# Side-chain changes in a nanobody designed against a putative HTH-type transcriptional regulator

The target was a putative HTH-type transcriptional regulator from Desulfovibrionaceae, possibly a single domain of it.

Target sequence: MDGTELVMVPLVQARLAAGSGSFESSGEVNGRYAFRNEFLSRRGNPAQMVLMRVAGDSMEPKIENDDTVLIDQSQREPRPGQVYAIGVEDMVYLKMIDTLPGKMLLKSYNPAYPPIEVDIEGDLVHGVRIIGHVVWVGRELP

Starting nanobody, numbered sequentially along the chain: DVQLQASGGGSVQAGGSLRLSCVASQNVVDFQYQGWYRQVPGSQRERVALISKDKIIYAGSVEGRFTISRDNAKNSIYLQMNNLKPEDSAVYYCRAIYRKFYWGQGTQVTVSS

The two are predicted to dock like this:
């Protein structure tokens, strides 16, 4: 493996195709960004990574509106304190996940957004999915 | 423990208008997200309009024709639907995200040609 090799990572819309909970390769792609293979491989599986533009303020101050996040879709097992992309129908949200017996708490950095409780085995699980692990954040300055 | 009550559906000729209302059972000042979805039998629900703190998103098929609004004093969101087309016929559901994910019961909209 050549760690100096560049990997092109697609920038996708924050939308899920057909409500399936996964970013589809047939979805609209707004460009591709080059990263070193070594950099990506140390954070996860480059073949399963996408970039997404952040919309909203729920993760401020750590992740701000118009930031770009790198999401590794191969990492879907919830780990406490880590940030994940969460699919709800066709929408994608960024949340930290704390796990409890039979439940998940979806938490925001912004305290104006209280934790959201998801019952893993209840009706509320329908349409709620972990899409991937957020492993990097980039910010374009004005 | 939050209940959402949708109303305002009905039958209307193509080109007509309807206004849907969704009333929450308790104070909704801090709802994180609210919106409208619709479903045609045999299909998945699709987002029609979503309102968050300061952003509004519409499905492309309704942009320019539908307007979502929120009245926090009345614990309500609205969907003004103008220039209705037969393909807008569906059951419309309101949705809110607060401390859990909530759905309202559907209200039928039928647009005849």
């Amino acid at each position: 493996m050549d760690g100096t090799e560049l990997v092109m990572v697609p920038l996708v819309q924050a939308r899920l195709a057909a409500g399936s909970g996964s970013f589809e390769s047939s979805g609209e792609v707004n460009g591709r960004y080059a990263f070193r293979n070594e950099f990506l491989s140390r954070r996860g599986n480059p073949a399963q990574m996408v970039l997404m533009r952040v919309a909203g303020d729920s993760m401020e101050p750590k992740i701000e509106n118009d930031d770009t996040v790198l999401i590794d879709q191969s990492q879907r097992e919830p780990r406490p304190g880590q940030v994940y992309a969460i699919g709800v129908e066709d929408m994608v949200y960024l949340k930290m996940i704390d796990t409890l017996p039979g439940k998940m708490l979806l938490k925001s950095y912004n305290p104006a957004y209280p934790p959201i409780e998801v019952d893993i085995e209840g009706d509320l699980v329908h349409g709620v999915r972990i899409i991937g692990h957020v492993v990097w954040v980039g910010r374009e300055l004005p | 423990d939050v209940q959402l009550q949708a109303s305002g559906g009905g039958s209307v000729q193509a080109g007509g208008s309807l206004r849907l209302s969704c009333v929450a059972s308790q104070n909704v000042v801090d709802f994180q997200y609210q919106g409208w979805y619709r479903q045609v039998p045999g299909s998945q629900r699709e987002r029609v309009a979503l309102i968050s703190k300061d952003k509004i998103i519409y499905a492309g098929s309704v942009e320019g024709r539908f307007t979502i609004s929120r009245d926090n004093a009345k614990n309500s969101i609205y969907l003004q639907m103008n220039n209705l087309k037969p393909e807008d016929s569906a059951v419309y559901y309101c949705r809110a995200i607060y401390r859990k994910f909530y759905w309202g019961q559907g209200t039928q909209v039928t647009v005849s040609s």

All structures and binding outcomes described here were computed rather than measured.

## Round 1: Y33->I, I57->V, Y98->T

Binder Y33 (CDR1) rested against target Y93, while I57 (CDR2) grazed target M91 and Y98 (CDR3) grazed target P114, P115 and I116. The bottom line on these changes was poorer predicted binding. The variant could not be placed reliably, and no single change could be blamed.

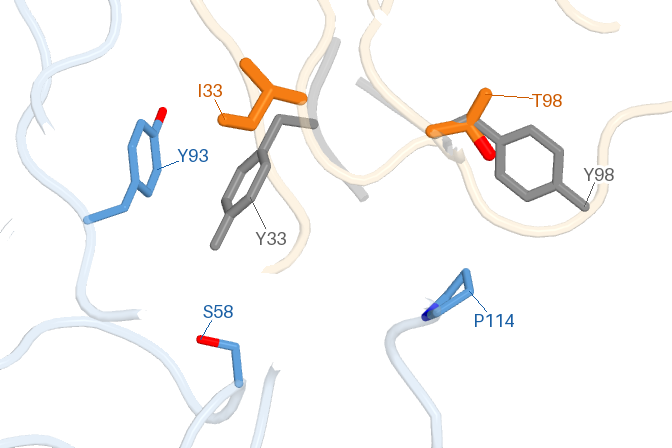
Y98->T and Y33->I near target S58, Y93 and P114, with old side chains gray, new ones orange and target residues blue. Each close-up shows one of several predicted models, with close polar atoms joined by dashes; the text goes by what most predictions agree on, which may be fewer bonds.

## Round 2: L50->V

Binder L50 (CDR2) lay against target M91. With L50->V, predicted affinity stayed about level, and the starting sequence remained the working design. The shorter valine made no consistent target contact, suggesting that this hydrophobic contact contributed little here.

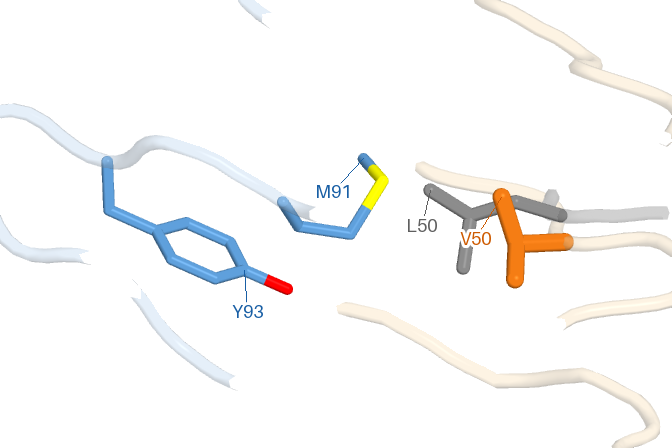
L50->V beside target M91 and Y93.

## Round 3: Q32->I, K53->E, K55->N

Binder Q32 (CDR1) sat against target Y113 and I116 and hydrogen-bonded to the backbone of target P114. In CDR2, K53 formed a salt bridge with target D57, and K55 brushed target A55. Relative to the working design, the changes seemed to disfavor the modelled complex. No dependable pose emerged. Losing the hydrogen bond or placing an acid near target D57 could each have contributed.

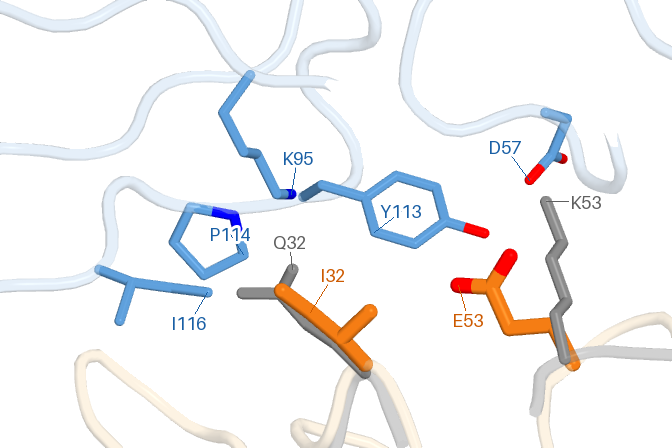
Q32->I and K53->E, with the variant laid onto the earlier pose, near target D57, K95, Y113, P114 and I116.

## Round 4: Q32->V

Here binder Q32, which touched target Y113, I116 and the P114 backbone, was replaced alone. Predicted affinity was lowered. The variant's placement was uncertain, plausibly because valine's side chain cannot hydrogen-bond as glutamine's amide does.

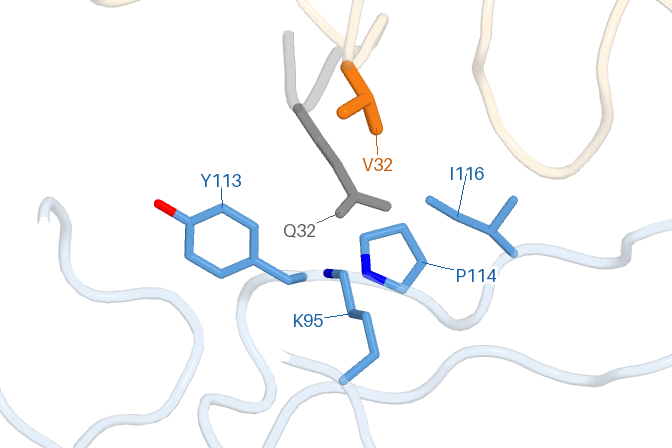
Q32->V near target K95, Y113, P114 and I116.

## Round 5: Y33->L

Binder Y33 leaned on target Y93. Introducing Y33->L raised predicted binding, and the variant became the working design. Leucine only skimmed target Y93, so added contact did not explain the gain. A less bulky side chain may have let its neighbors settle better.

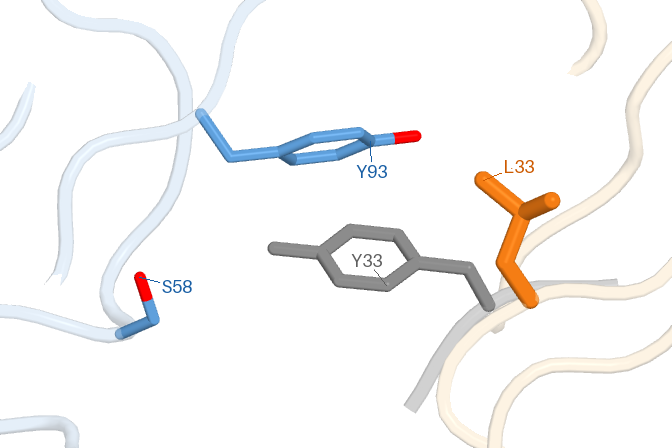
Y33->L near target S58 and Y93.

## Round 6: D30->H

Binder D30 (CDR1) had no lasting target contact. The D30->H variant's predicted affinity was roughly maintained, and the change was not adopted. In a shifted pose, histidine met target A112 and Y113. Binder Q32 gained a hydrogen bond to target K95, binder K53 paired with target D57, and binder I57 settled against target M91. These additions brought no evident benefit.

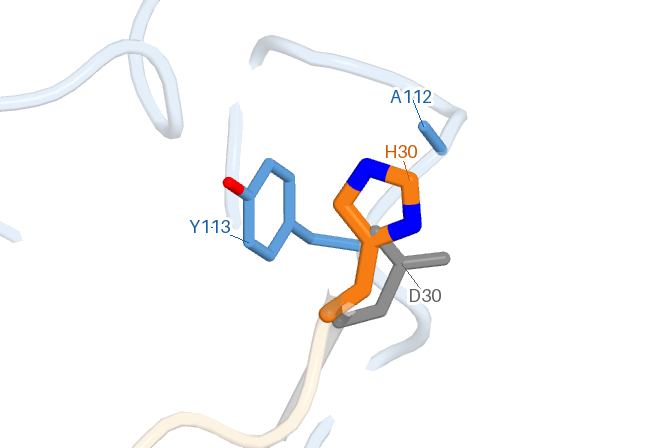
D30->H beside target A112 and Y113, with the old binder laid onto the new pose.

## Round 7: S52->D

Binder S52 (CDR2) did not consistently reach the target. The bottom line on S52->D was weaker predicted binding. Aspartate found no partner either. Binder K53 moved against target Y113, while binder Q32 lost its contacts with target Y113 and I116. In this setting, the new charge apparently disturbed the interface without compensation.

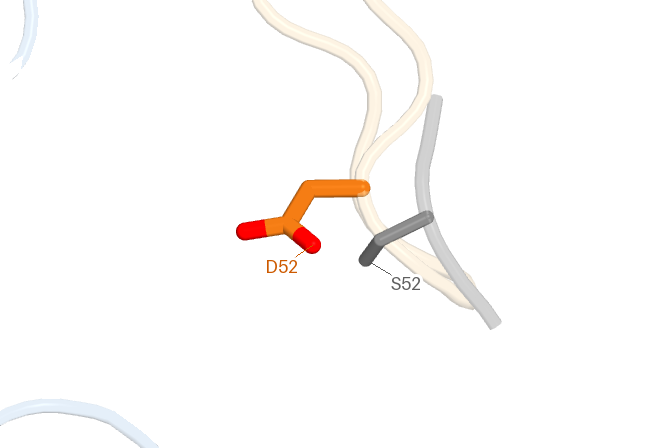
S52->D, with no target residue close enough to be drawn.

## Round 8: R99->Y

Binder R99 (CDR3) lay against target P114 and formed a backbone-to-backbone hydrogen bond with target E117. With R99->Y, predicted affinity decreased. Tyrosine preserved both interactions, so contacts did not explain the loss. Removing a positive charge near the acidic target E117 may have mattered.

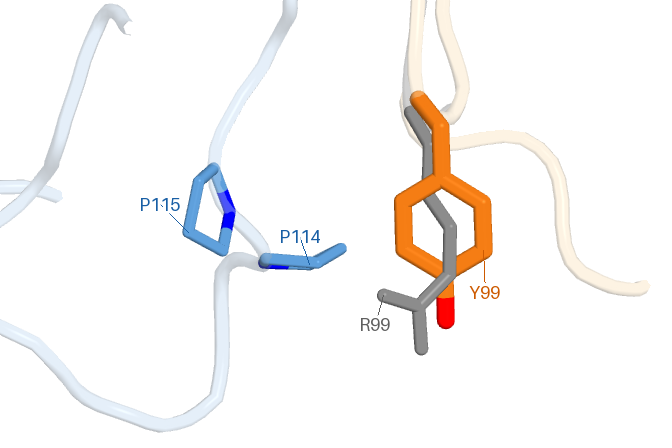
R99->Y near target P114 and P115.

## Round 9: R99->L

Binder R99, in contact with target P114 and the E117 backbone, was next replaced by an aliphatic residue. Relative to the working design, R99->L seemed to disfavor the modelled complex. The same interactions again survived, pointing to arginine's charge or flexible reach as the missing feature.

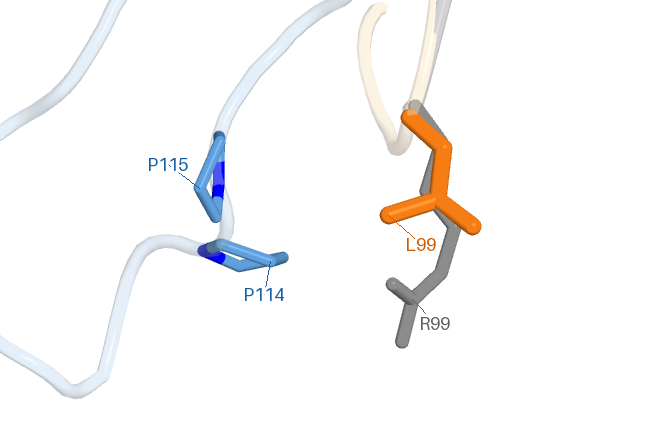
R99->L near target P114 and P115.

## Round 10: F101->L

Binder F101 (CDR3) occupied a hydrophobic patch formed by target V88, L106, I116, V118 and V128. With F101->L, predicted affinity was raised, and the change was carried forward. Leucine touched only target I116 and D123, while binder R95 gained a salt bridge with target E89. The smaller side chain may have allowed CDR3 to seat in a way that favored this pairing.

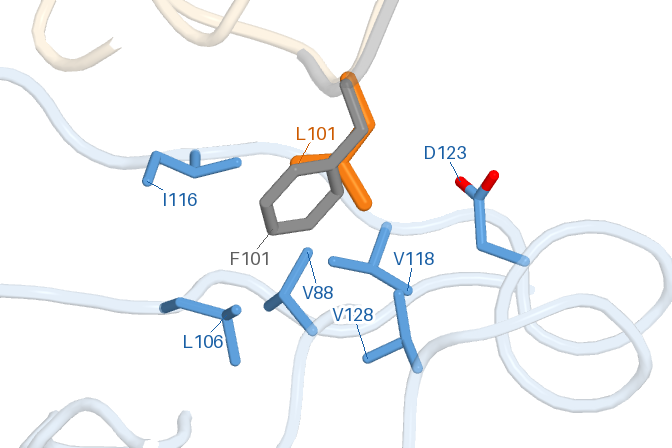
F101->L among target V88, L106, I116, V118, D123 and V128.

## Round 11: I57->V, I97->L, L101->Y

Binder I57 grazed target M91, I97 (CDR3) rested on target I116, and L101 touched target I116 and D123. Introducing these changes sharply lowered predicted binding. The pose shifted, with binder V57 against target M91, binder L97 still on target I116, and binder Y101 displaced to target L124. Despite some new contacts, framework Y37 lost target E89 and D90, and framework Q44 lost target G19. Renewed bulk at binder position 101 was a plausible cause, though it was not isolated.

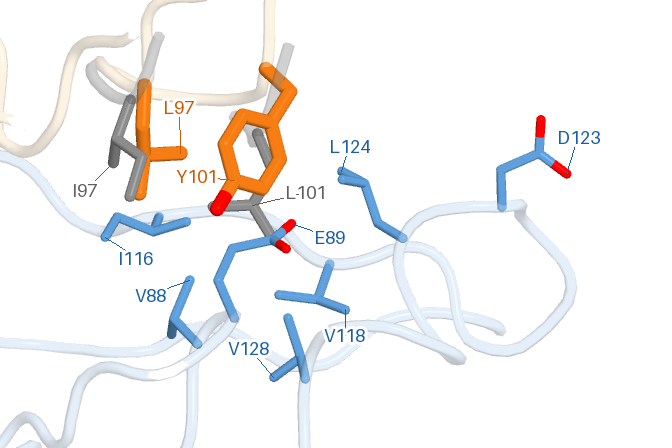
L101->Y and I97->L near target V88, E89, I116, V118, D123, L124 and V128.

## Round 12: D54->N

Binder D54 (CDR2) had no stable target contact. The D54->N variant's predicted affinity was essentially maintained, and the working design stood. Asparagine only brushed target D57 and Y113, probably too peripherally to matter.

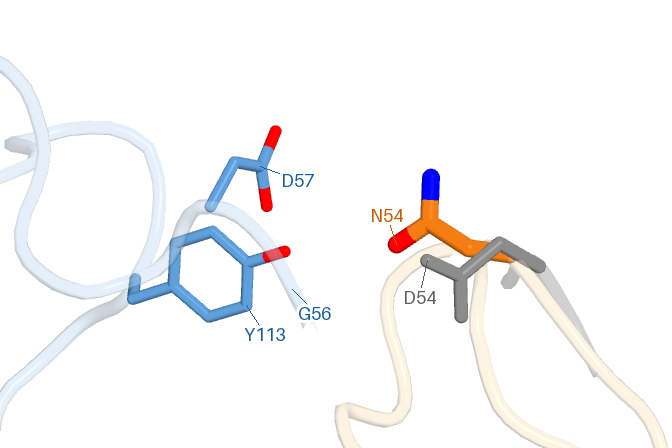
D54->N near target G56, D57 and Y113.

## Round 13: Q32->L

Binder Q32 still touched target Y113 and I116 and hydrogen-bonded to the target P114 backbone. The bottom line on Q32->L was much poorer predicted binding. Leucine lay against target Y93 and I116 in a shifted pose, which rearranged the framework contacts around target E89 and D90. As with valine, a nonpolar side chain apparently could not replace the amide that held CDR1 in position.

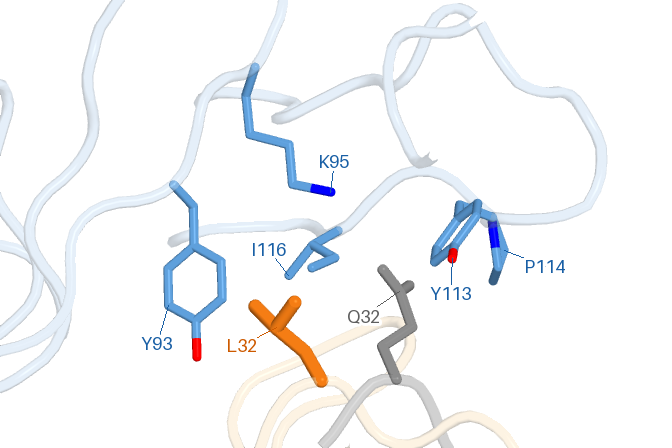
Q32->L near target Y93, K95, Y113, P114 and I116.

## Round 14: R99->Y

This change was revisited with L101 in place, where binder R99 still met target P114 and the E117 backbone. With R99->Y, predicted affinity fell steeply. Tyrosine kept the backbone hydrogen bond but this time lost contact with target P114, which may have compounded the loss of charge.

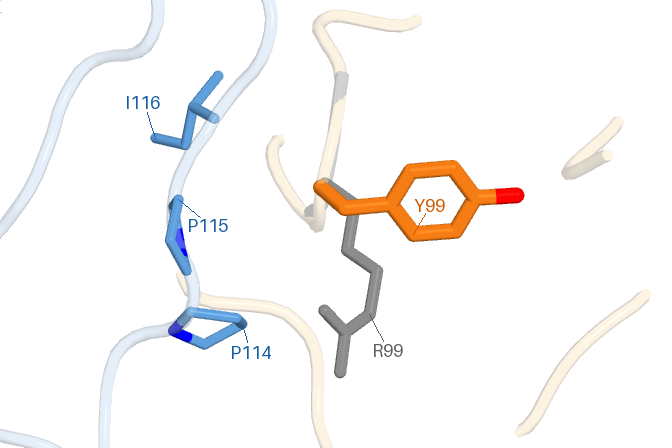
R99->Y near target P114, P115 and I116.

## Round 15: K100->L

Binder K100 (CDR3) lay along target E117 and formed a salt bridge with it. Relative to the working design, K100->L seemed to strongly disfavor the modelled complex. No reliable pose was found, probably because leucine offered the glutamate no countercharge.

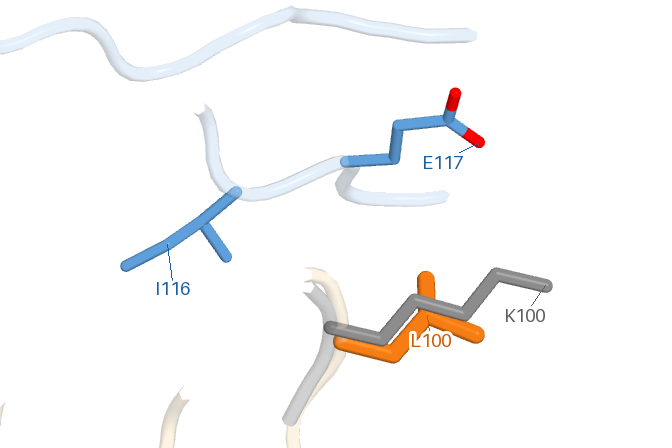
K100->L near target I116 and E117.

## Round 16: L33->F, R95->A, R99->K

Binder L33 skimmed target Y93, R95 (CDR3) paired with target E89, and R99 met target P114 and the E117 backbone. With these changes, predicted affinity was greatly lowered. The variant could not be placed with confidence. Losing the salt bridge and restoring an aromatic ring were both plausible causes, so lysine's own effect remained unknown.

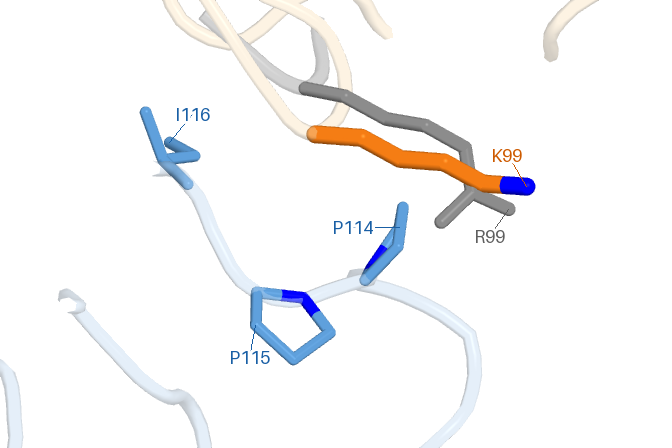
R99->K near target P114, P115 and I116.

## Round 17: I57->Q, I97->L, K100->P

Binder I57 grazed target M91, I97 rested on target I116, and K100 paired with target E117. Introducing these changes markedly lowered predicted binding. No credible pose resulted. Proline removed the charge and could have distorted CDR3, but its effect was not separable from the others.

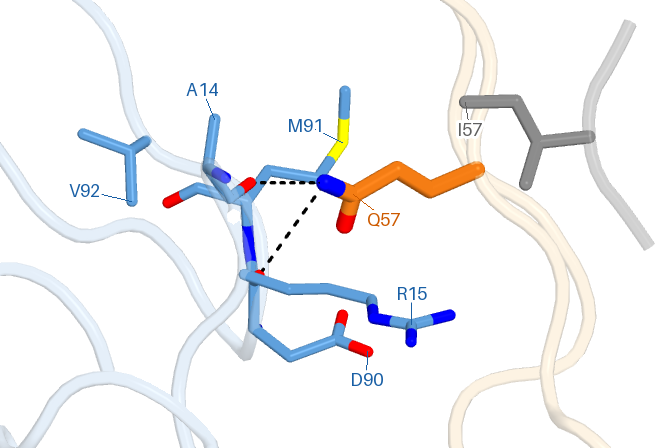
I57->Q near target A14, R15, D90, M91 and V92.

## Round 18: L33->V, L50->I, S52->D

Binder L33 skimmed target Y93, L50 lay against target M91, and S52 had no consistent partner. This variant's predicted affinity increased, and all its changes were kept. Binder V33 and I50 retained their predecessors' contacts, while binder D52 now rested against target Y93 and hydrogen-bonded to it. Binder Y37 lost its hydrogen bond to target D90, and binder L101 left target D123. Since S52->D alone had lowered predicted binding in round 7, the changed surroundings may have let aspartate reach the tyrosine. No single change could be credited.

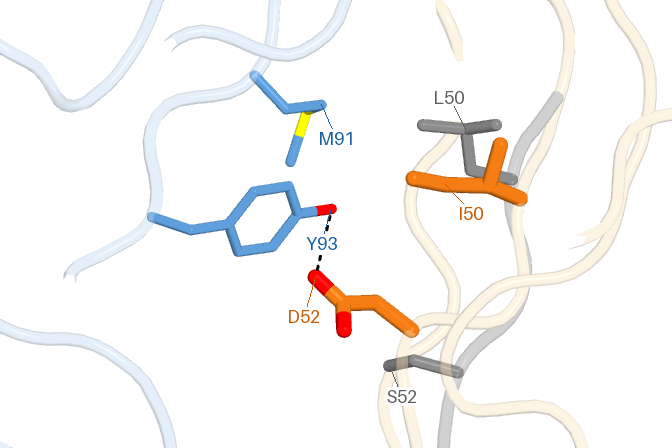
L50->I and S52->D beside target M91 and Y93.

## The final design

The round 18 variant was the best overall, differing from the start by Y33->V, L50->I, S52->D and F101->L. Its predicted binding was far better than the starting design's, and its interface was modelled with confidence.

Final sequence: DVQLQASGGGSVQAGGSLRLSCVASQNVVDFQVQGWYRQVPGSQRERVAIIDKDKIIYAGSVEGRFTISRDNAKNSIYLQMNNLKPEDSAVYYCRAIYRKLYWGQGTQVTVSS

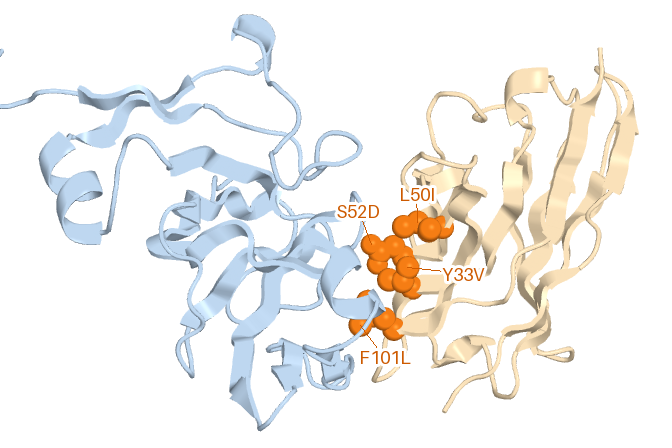
The whole final complex, with the target pale blue, the binder pale orange and side chains that differ from the start as orange spheres.

## What the predictions favored

The modelled interface centered on two target stretches. Along target Y113 to E117, the predictions favored a hydrogen-bonding glutamine at binder position 32 and the basic R99 and K100, with binder I97 and L101 covering target I116.

Along target E89 to Y93, binder R95 and framework R47 formed salt bridges with target E89 and D90, respectively. Framework Y37 and W103 flanked target E89, and binder I50 covered target M91. Near target Y93, the predictions favored a modest aliphatic residue at binder position 33, and aspartate at 52 only in a setting where it reached that tyrosine.

The predictions disfavored nonpolar replacements for binder Q32, uncharged replacements for R99 or K100, and aromatic bulk at positions 33 and 101. Extra peripheral contacts from binder positions 30 and 54 brought no predicted gain.